Mutating a nanobody against a bacterial Aha1-like protein

The surface this nanobody covers is built from a methionine-rich helix, a short helical stretch carrying two phenylalanines, and neighboring strands and loops, with acidic side chains scattered among the nonpolar ones. It belongs to an Activator of Hsp90 ATPase homolog 1-like family protein from Bacilli. All structures and binding effects here come from computation rather than measurement.

Target sequence: MKHIKKEFLLNCKPEEAWQLVVDRNKYEKWAFAFQEGSTYTGDMGLNETISFADGSGDGLVSKVVVFDPEKEIKFSFLGEVTSGKYVEVPAFADMLEHYIFEPVGNQTKMFVDVAMDDEYYDMMNEMWDQAGIELIKLSN

Starting nanobody: EVQLVESGGGLVQPGRSLTLSCAASGFPISNFPVGWYRQAPGKQRELVAAIFVEVTVYADSVKGRFTISRDNAKNSIYLQMNSLRPEDTALYYCAAWRYPLGDLYWGQGTQVTVSS

Co-folded model of the target and the binder:
Amino acid sequence: MKHIKKEFLLNCKPEEAWQLVVDRNKYEKWAFAFQEGSTYTGDMGLNETISFADGSGDGLVSKVVVFDPEKEIKFSFLGEVTSGKYVEVPAFADMLEHYIFEPVGNQTKMFVDVAMDDEYYDMMNEMWDQAGIELIKLSN
Amino acid sequence: EVQLVESGGGLVQPGRSLTLSCAASGFPISNFPVGWYRQAPGKQRELVAAIFVEVTVYADSVKGRFTISRDNAKNSIYLQMNSLRPEDTALYYCAAWRYPLGDLYWGQGTQVTVSS
């Protein structure tokens, strides 16, 4: 299990930075950096189920385990949808995706911590760098 | 089943060129992040080049010499390697990633040896 840890200095206040994640329309404007059509279903809130999906609707099913508006959100992972069918994957419990938003003057420092199998690290690490570029653009 | 099969490696003199190919089967590579990695003996695997949605990235050591490309009609990924150096000697792997499912596909690798 490797951790991808990134810091992005966003040119907006935490309220606006938070919306880049919890507003689906805004999320899609930077999440395409991972893959065209990247989106999620579900409404962000503590203990809510959020499905991160590609354009086909297939993807990862998560649960929001930390939800502190404008400050912190953390996802744990439960399983996947493949060809429209949900399959629970208990090994995904070791995966996480964690965002922290810290005000810095009129800006926000966004911390990202994503834990995954070592095999996925190289590509996902590069994808997060590209996502960070898009997040910064959107914050202007 | 998903497969990535590299070809085009070989022994080549310094300063020469090679083109590596990677044929994908079992999925369309269009719109997926794709890349080339290499591993020299006794060293860790390193990213050489990758195509993401908005950008193409290269390792500093290959910028200006290598070009990655993708042909969606042939479901194939290429690496044009120009001005080859002995330090480019490595086993070269292609890779494709399907986000968010986390499916990561690797080829078996093709050997490139740059020597007099």

Numbering runs sequentially along each chain and follows no antibody scheme. Mutations are always in the binder, and each round is built on and compared with the template, the best design so far.

We begin with G35Q/V53I/P100Q, and predicted affinity falls far below the template's. In the starting binder, Pro100 of CDR3 rests on target Phe52, Ala53 and Gly59, Val53 of CDR2 meets target Phe32 and Gln35, and Gly35 of CDR1 has no lasting contact. All three replacements are larger, so crowding is possible, but the variant cannot be placed reliably and the cause stays open.

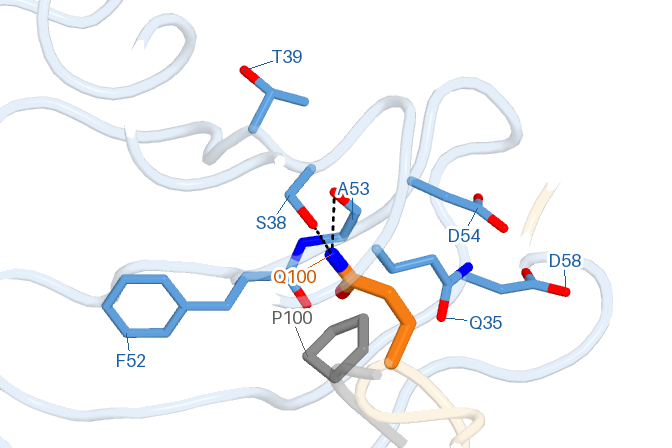
P100Q near target Phe52, Ala53 and Asp54, with the old side chain gray, the new one orange and target residues blue. These views use one predicted model apiece and draw its polar contacts as dashes; the text follows the consensus of the predictions, so the two can differ.

The V57Y/D103W variant, modelled with the target, seems no different as a binder. Tyr57 in CDR2 leans on target Glu126, which valine only grazes. In CDR3, Trp103 exchanges aspartate's faint contact with target Tyr120 for packing on Asp58, Gly59 and Glu80, plus a hydrogen bond to Glu80. The added contacts bring no evident benefit, and the template stays.

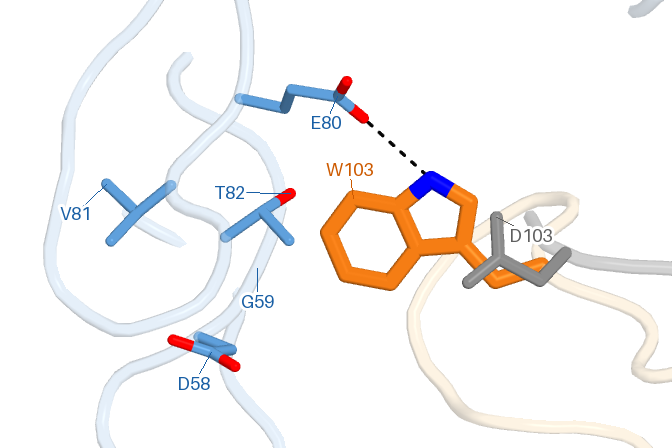
D103W beside target Asp58, Gly59 and Glu80.

Computed against the template, R98S/Y99R is negative for binding. In the template's CDR3, Arg98 forms salt bridges with target Asp54 and Asp58, while Tyr99 lies against target Phe34 and Met124. The variant has no dependable pose, but we can suspect that moving a positive charge from acidic partners to nonpolar ones is a poor trade.

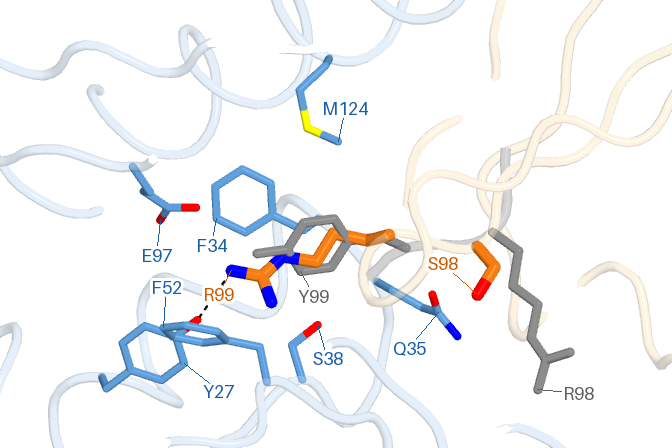
R98S/Y99R with target Phe34, Gln35 and Met124.

For W97Q/R98Y/L101F, the prediction is essentially no effect. Binder Trp97 spans target Tyr120, Met123, Met124 and Met127, whereas glutamine keeps only Met123, and binder Tyr98 gives up the salt bridges. Meanwhile the side chain at binder position 101 moves from target Asp58 and Gly59 to a hydrophobic patch of Leu60, Met95 and Met116. That new packing may offset the losses. None of the three is kept.

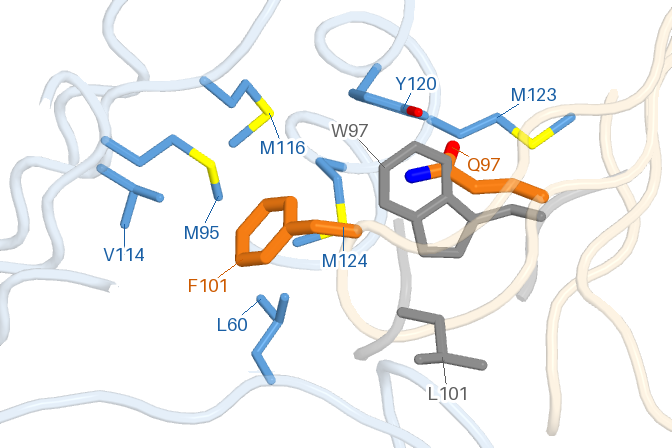
W97Q and L101F with target Leu60, Met95, Met116 and Met123.

The verdict on V53R/P100A is improved predicted binding. Binder Arg53 retains valine's contact with target Phe32 and adds a salt bridge to Glu36. Binder Ala100 loses proline's strand packing but makes a backbone hydrogen bond to target Gln35; alanine has the amide hydrogen that proline lacks and allows a looser backbone. Either change could be responsible, and both enter the template.

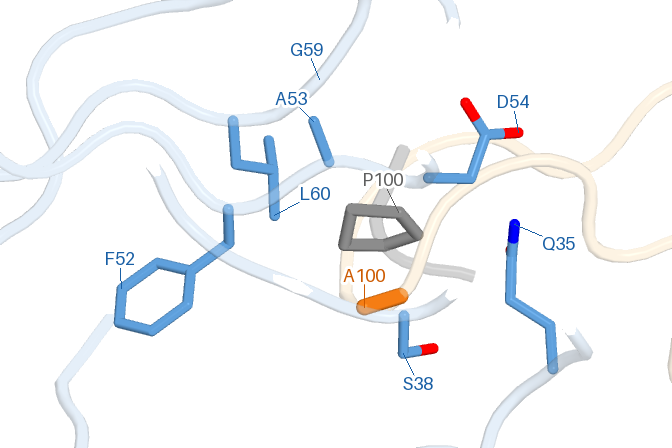
P100A among target Gln35, Phe52, Ala53 and Gly59.

With P33V/D103R, predicted affinity rises again. In CDR1, Pro33 touches target Phe34, Gln35 and Met123, and valine keeps only Met123. Binder Asp103 sits near the like-charged target Glu80, so arginine plausibly relieves a repulsion, although it only brushes that residue. Binder Arg53 also gains a hydrogen bond to the backbone of target Phe32. Both mutations are carried forward.

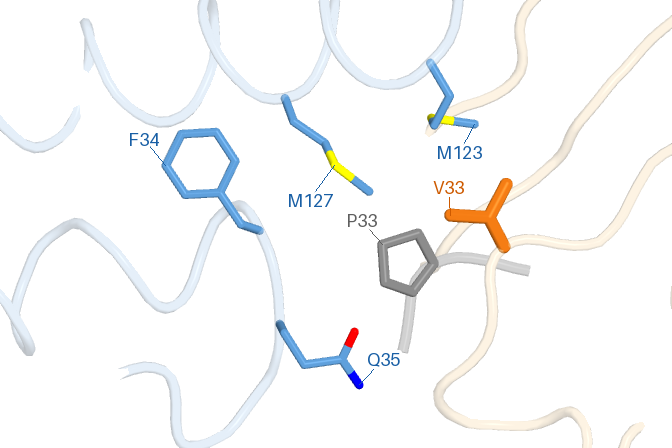
P33V facing target Phe34, Gln35, Met123 and Met127.

Modelled in the complex, R53Q/Y99K/G102F appears to be a much weaker binder. Its Gln53 preserves the hydrogen bond to target Phe32. Its Phe102 reaches target Leu60, Met95, Tyr120 and Met124 but lacks glycine's backbone bond to Glu80. Lys99 takes tyrosine's place against target Phe34 and Met124. Burying a charge there is a likely cost, though this round does not isolate it.

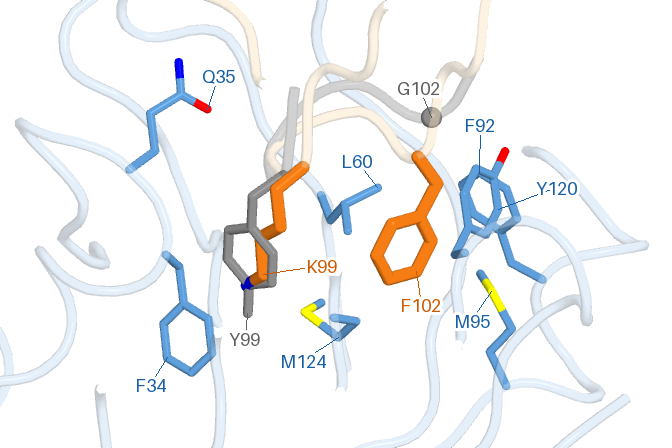
Y99K and G102F with target Phe34, Leu60, Met95 and Met124.

The computed outcome of R53S/Y99R/R103N is strongly negative. Binder Ser53 loses the bond to target Phe32, and Asn103, like the arginine before it, hardly meets target Glu80 or Tyr120. Binder Arg99 lies on target Phe34 and Met124. A positive charge at 99 has now accompanied a loss three times, which strengthens the suspicion that this spot prefers a nonpolar group.

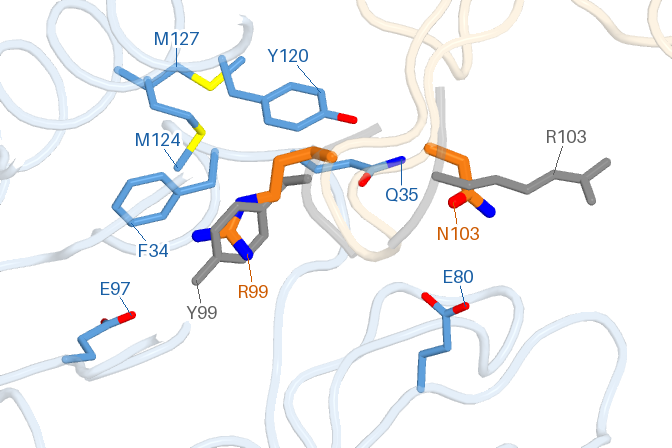
Y99R and R103N with target Phe34, Glu80, Tyr120 and Met124.

F52H/V55I/L101T is predicted to be favorable. In CDR2, His52 keeps phenylalanine's packing on target Met123 and Met127 and adds hydrogen bonds to Gln35 and the Phe34 backbone. A compact ring with polar nitrogens seems suited to this boundary between greasy and polar surfaces. Binder Ile55 extends valine's contacts to target Met127, and Thr101 settles on target Asp58 and Gly59, whereas leucine was only loosely engaged. All three join the template.

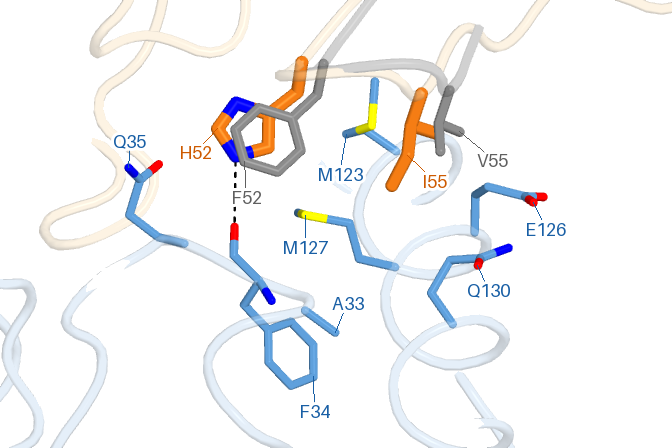
F52H and V55I with target Phe34, Gln35, Met123 and Met127.

For E54G/G102L, predicted binding holds steady. Binder position 54 stays clear of the target with either residue. Leu102 keeps glycine's backbone hydrogen bond to target Tyr120 and adds packing on Leu60, Met95, Met116 and Tyr120. The contacts do not explain why this good chemical match yields no gain, and the template is unchanged.

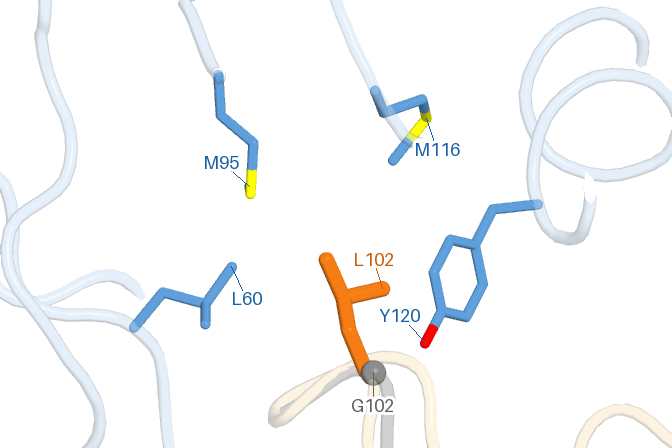
G102L against target Leu60, Met95, Met116 and Tyr120.

With R53V/Y99F, predicted affinity roughly matches the template's. Binder Val53 forfeits arginine's salt bridge to target Glu36 and its bonds to the Phe32 and Ala33 backbone. Binder Phe99 leaves tyrosine's site around target Phe34 and Met124 for the stretch from Ala53 to Leu60, while Ala100 of the binder now meets target Tyr120 and Met124. CDR3 apparently rearranges, perhaps compensating for the lost bonds. Neither mutation is adopted.

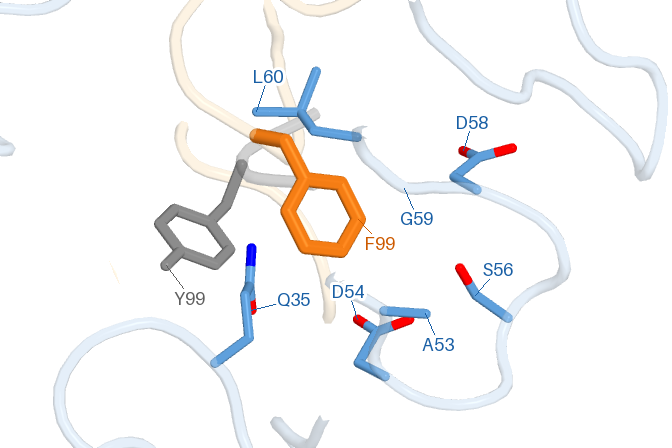
Y99F near target Ala53, Asp54, Asp58, Gly59 and Leu60.

The V33P/H52Y variant looks like a far weaker binder in the model. Its Pro33 adds contacts with target Phe34, Gln35 and Met127. Its Tyr52 abandons histidine's methionine partners and bonds to the backbone of target Phe32 and Glu36, while binder Arg53 loses its own bonds to the target backbone. The larger ring may push CDR2 out of place, although proline could contribute.

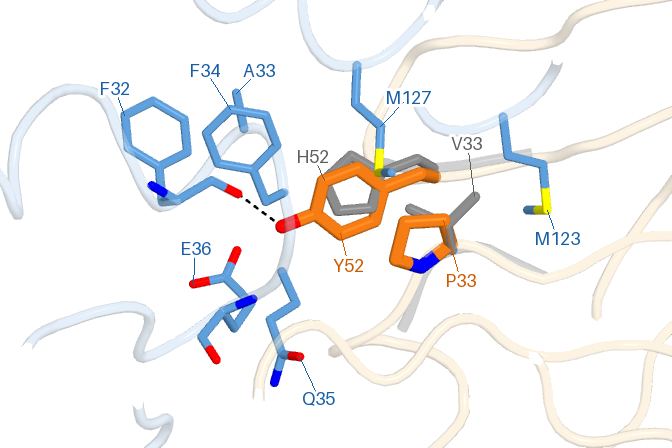
V33P/H52Y near target Phe32, Phe34, Glu36 and Met123, with the old binder laid onto the new pose.

T56I/Y99V/G102L computes as positive for binding. Binder position 56 has no persistent contact before or after. Val99 holds on to target Phe34, Gln35 and Met127 while releasing Met124, and Leu102 again covers target Leu60, Met95, Met116 and Tyr120. Since G102L gave no gain alongside E54G, leucine may need the smaller neighbor at 99, or the benefit may come from the other mutations. The template takes all three.

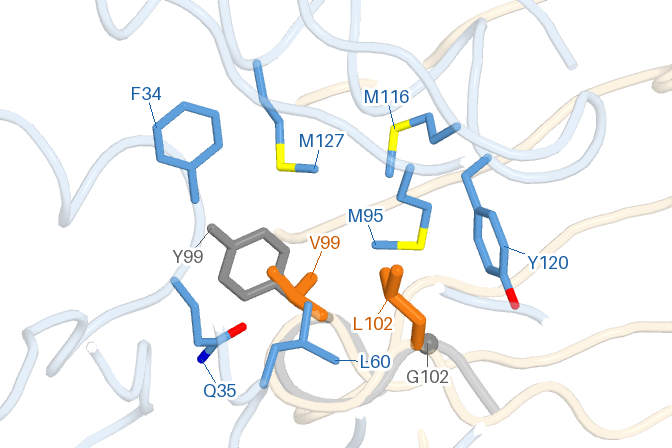
Y99V and G102L with target Phe34, Leu60, Met95, Met116 and Met127.

H52Y/V99F is predicted to be unfavorable. Binder Tyr52 still rests on target Met123 and Met127 but lacks histidine's hydrogen bond to the Phe34 backbone. Binder Phe99 stays on target Phe34 and Gln35 and swaps Met127 for Met124. Both variants with tyrosine at 52 lose that hydrogen bond and fare worse, which points toward histidine without proving the case.

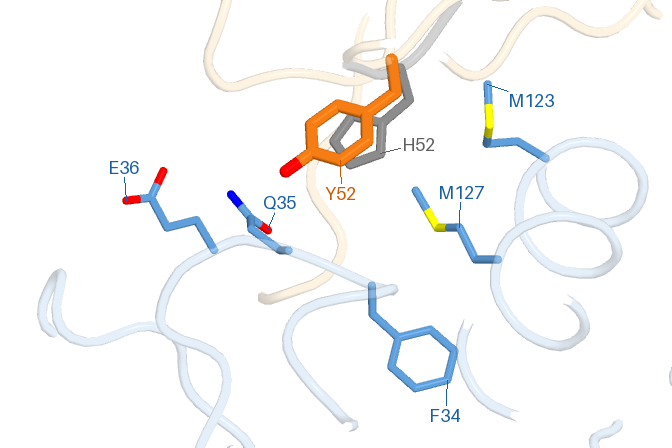
H52Y beside target Phe34, Gln35, Met123 and Met127.

The modelled verdict on A50M/V57N is sharply worsened binding. In CDR2, Ala50 scarcely reaches target Met123, whereas methionine presses on Met123 and Glu126. Binder Asn57 gains a hydrogen bond to target Glu126 but loses valine's packing on Asp122 and Met123. Framework Tyr37 also lets go of target Glu119, suggesting that added bulk or lost packing unsettles the binder along this helix.

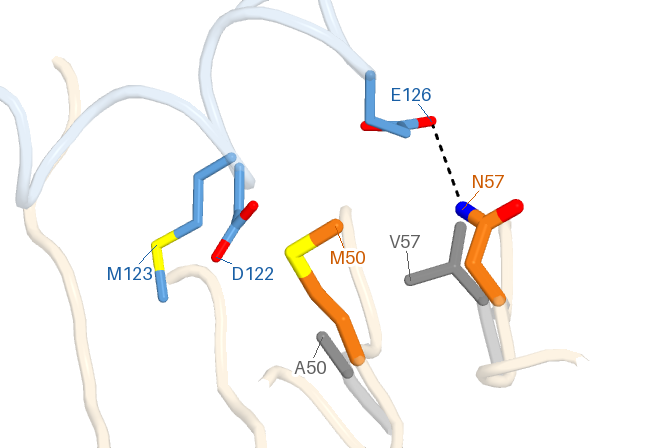
A50M/V57N near target Asp122, Met123 and Glu126, with the old binder laid onto the new pose.

With W97L/L104V, predicted affinity drops steeply. Binder Trp97 covers target Tyr120, Met123 and Met124, and leucine reaches only Tyr120. At the other end of CDR3, Val104 touches target Tyr120 instead of Glu119. Losing the broad indole surface is the likelier cause; the earlier W97Q may have been cushioned by the phenylalanine introduced with it.

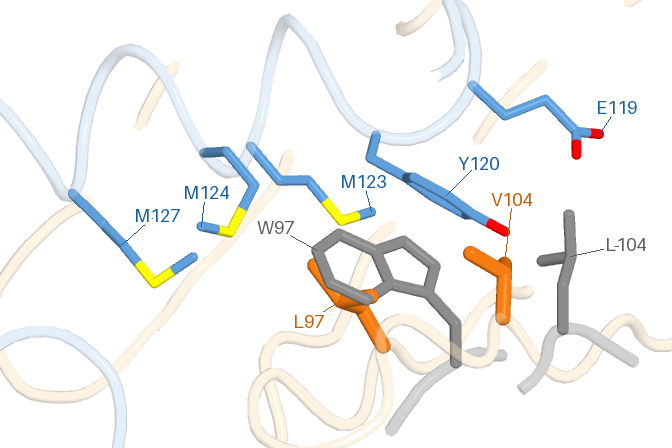
W97L/L104V with target Glu119, Tyr120, Met123 and Met124.

Modelled with the target, N31Q/L104Q seems to bind much as the template does. Position 31 in CDR1 only skims target Gln35 with either amide. Binder Gln104 trades leucine's contact with target Glu119 for packing and a hydrogen bond on Tyr120, apparently an even exchange. We keep the template.

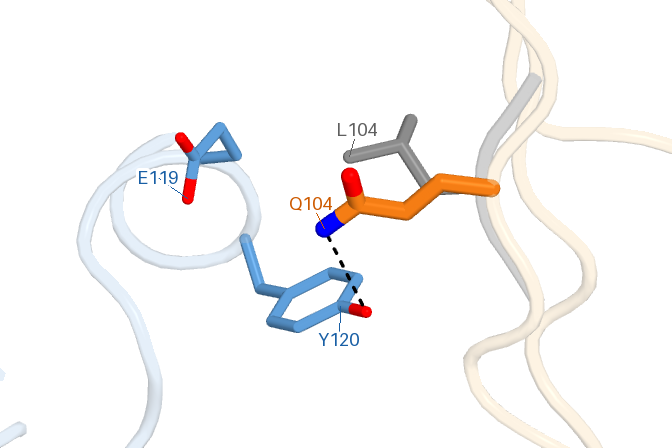
L104Q beside target Glu119 and Tyr120.

Against the template, R53G/L102Y/L104H computes as strongly negative for binding. Binder Gly53 loses the bond to target Phe32, and His104 shifts from target Glu119 to Tyr120, much as glutamine did. Tyr102 remains on the target's hydrophobic patch but meets Met124 in place of Met116, and binder Arg103 loses a salt bridge to target Glu80. An oversized ring at 102 and a more flexible CDR2 are both plausible causes.

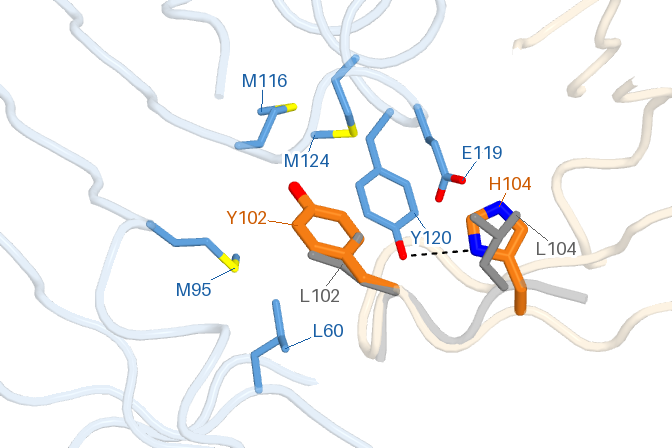
L102Y and L104H with target Leu60, Met95, Met116, Tyr120 and Met124.

The best design overall is therefore the template from the thirteenth round, P33V/F52H/V53R/V55I/T56I/Y99V/P100A/L101T/G102L/D103R. It is predicted to bind far better than the starting nanobody, and its interface is modelled with confidence.

Final nanobody: EVQLVESGGGLVQPGRSLTLSCAASGFPISNFVVGWYRQAPGKQRELVAAIHREIIVYADSVKGRFTISRDNAKNSIYLQMNSLRPEDTALYYCAAWRVATLRLYWGQGTQVTVSS

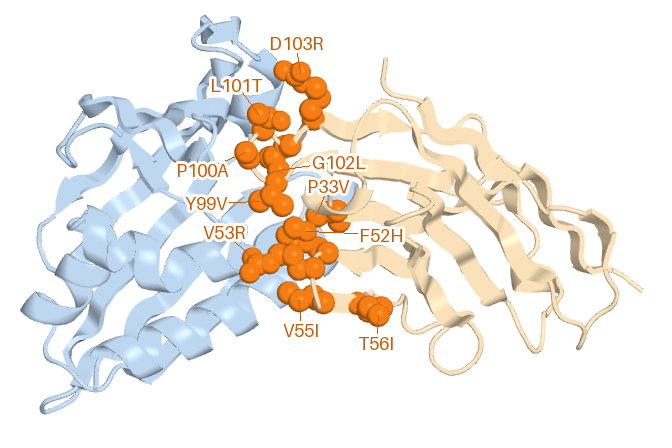
The final complex, with the target pale blue, the binder pale orange and side chains that differ from the start as orange spheres.

What the predictions favor for this target is well-fitted nonpolar packing bordered by positive charge, with the caution that every mutation was tested in company. The target's methionine-rich helix is best covered by a broad aromatic at binder position 97 and branched aliphatic side chains at 33, 55 and 57. Histidine at 52 combines that packing with a hydrogen bond to the target backbone. In CDR3, the favored pairing is a small hydrophobic residue at 99, against target Phe34, and leucine at 102, on target Leu60, Met95 and Met116, with compact alanine and threonine between them.

Binder arginines suit the acidic border: 98 faces target Asp54 and Asp58, 103 faces Glu80, and 53 bonds to the target backbone near Glu36, although those at 53 and 98 can be replaced when other contacts shift. The predictions argue against a positive charge at binder position 99, tyrosine at 52, aromatic rings at 102, shrinking 97 without compensation, and a bulky 50 paired with a polar 57. Extra contacts alone are a poor guide, since several variants gain them with no predicted benefit.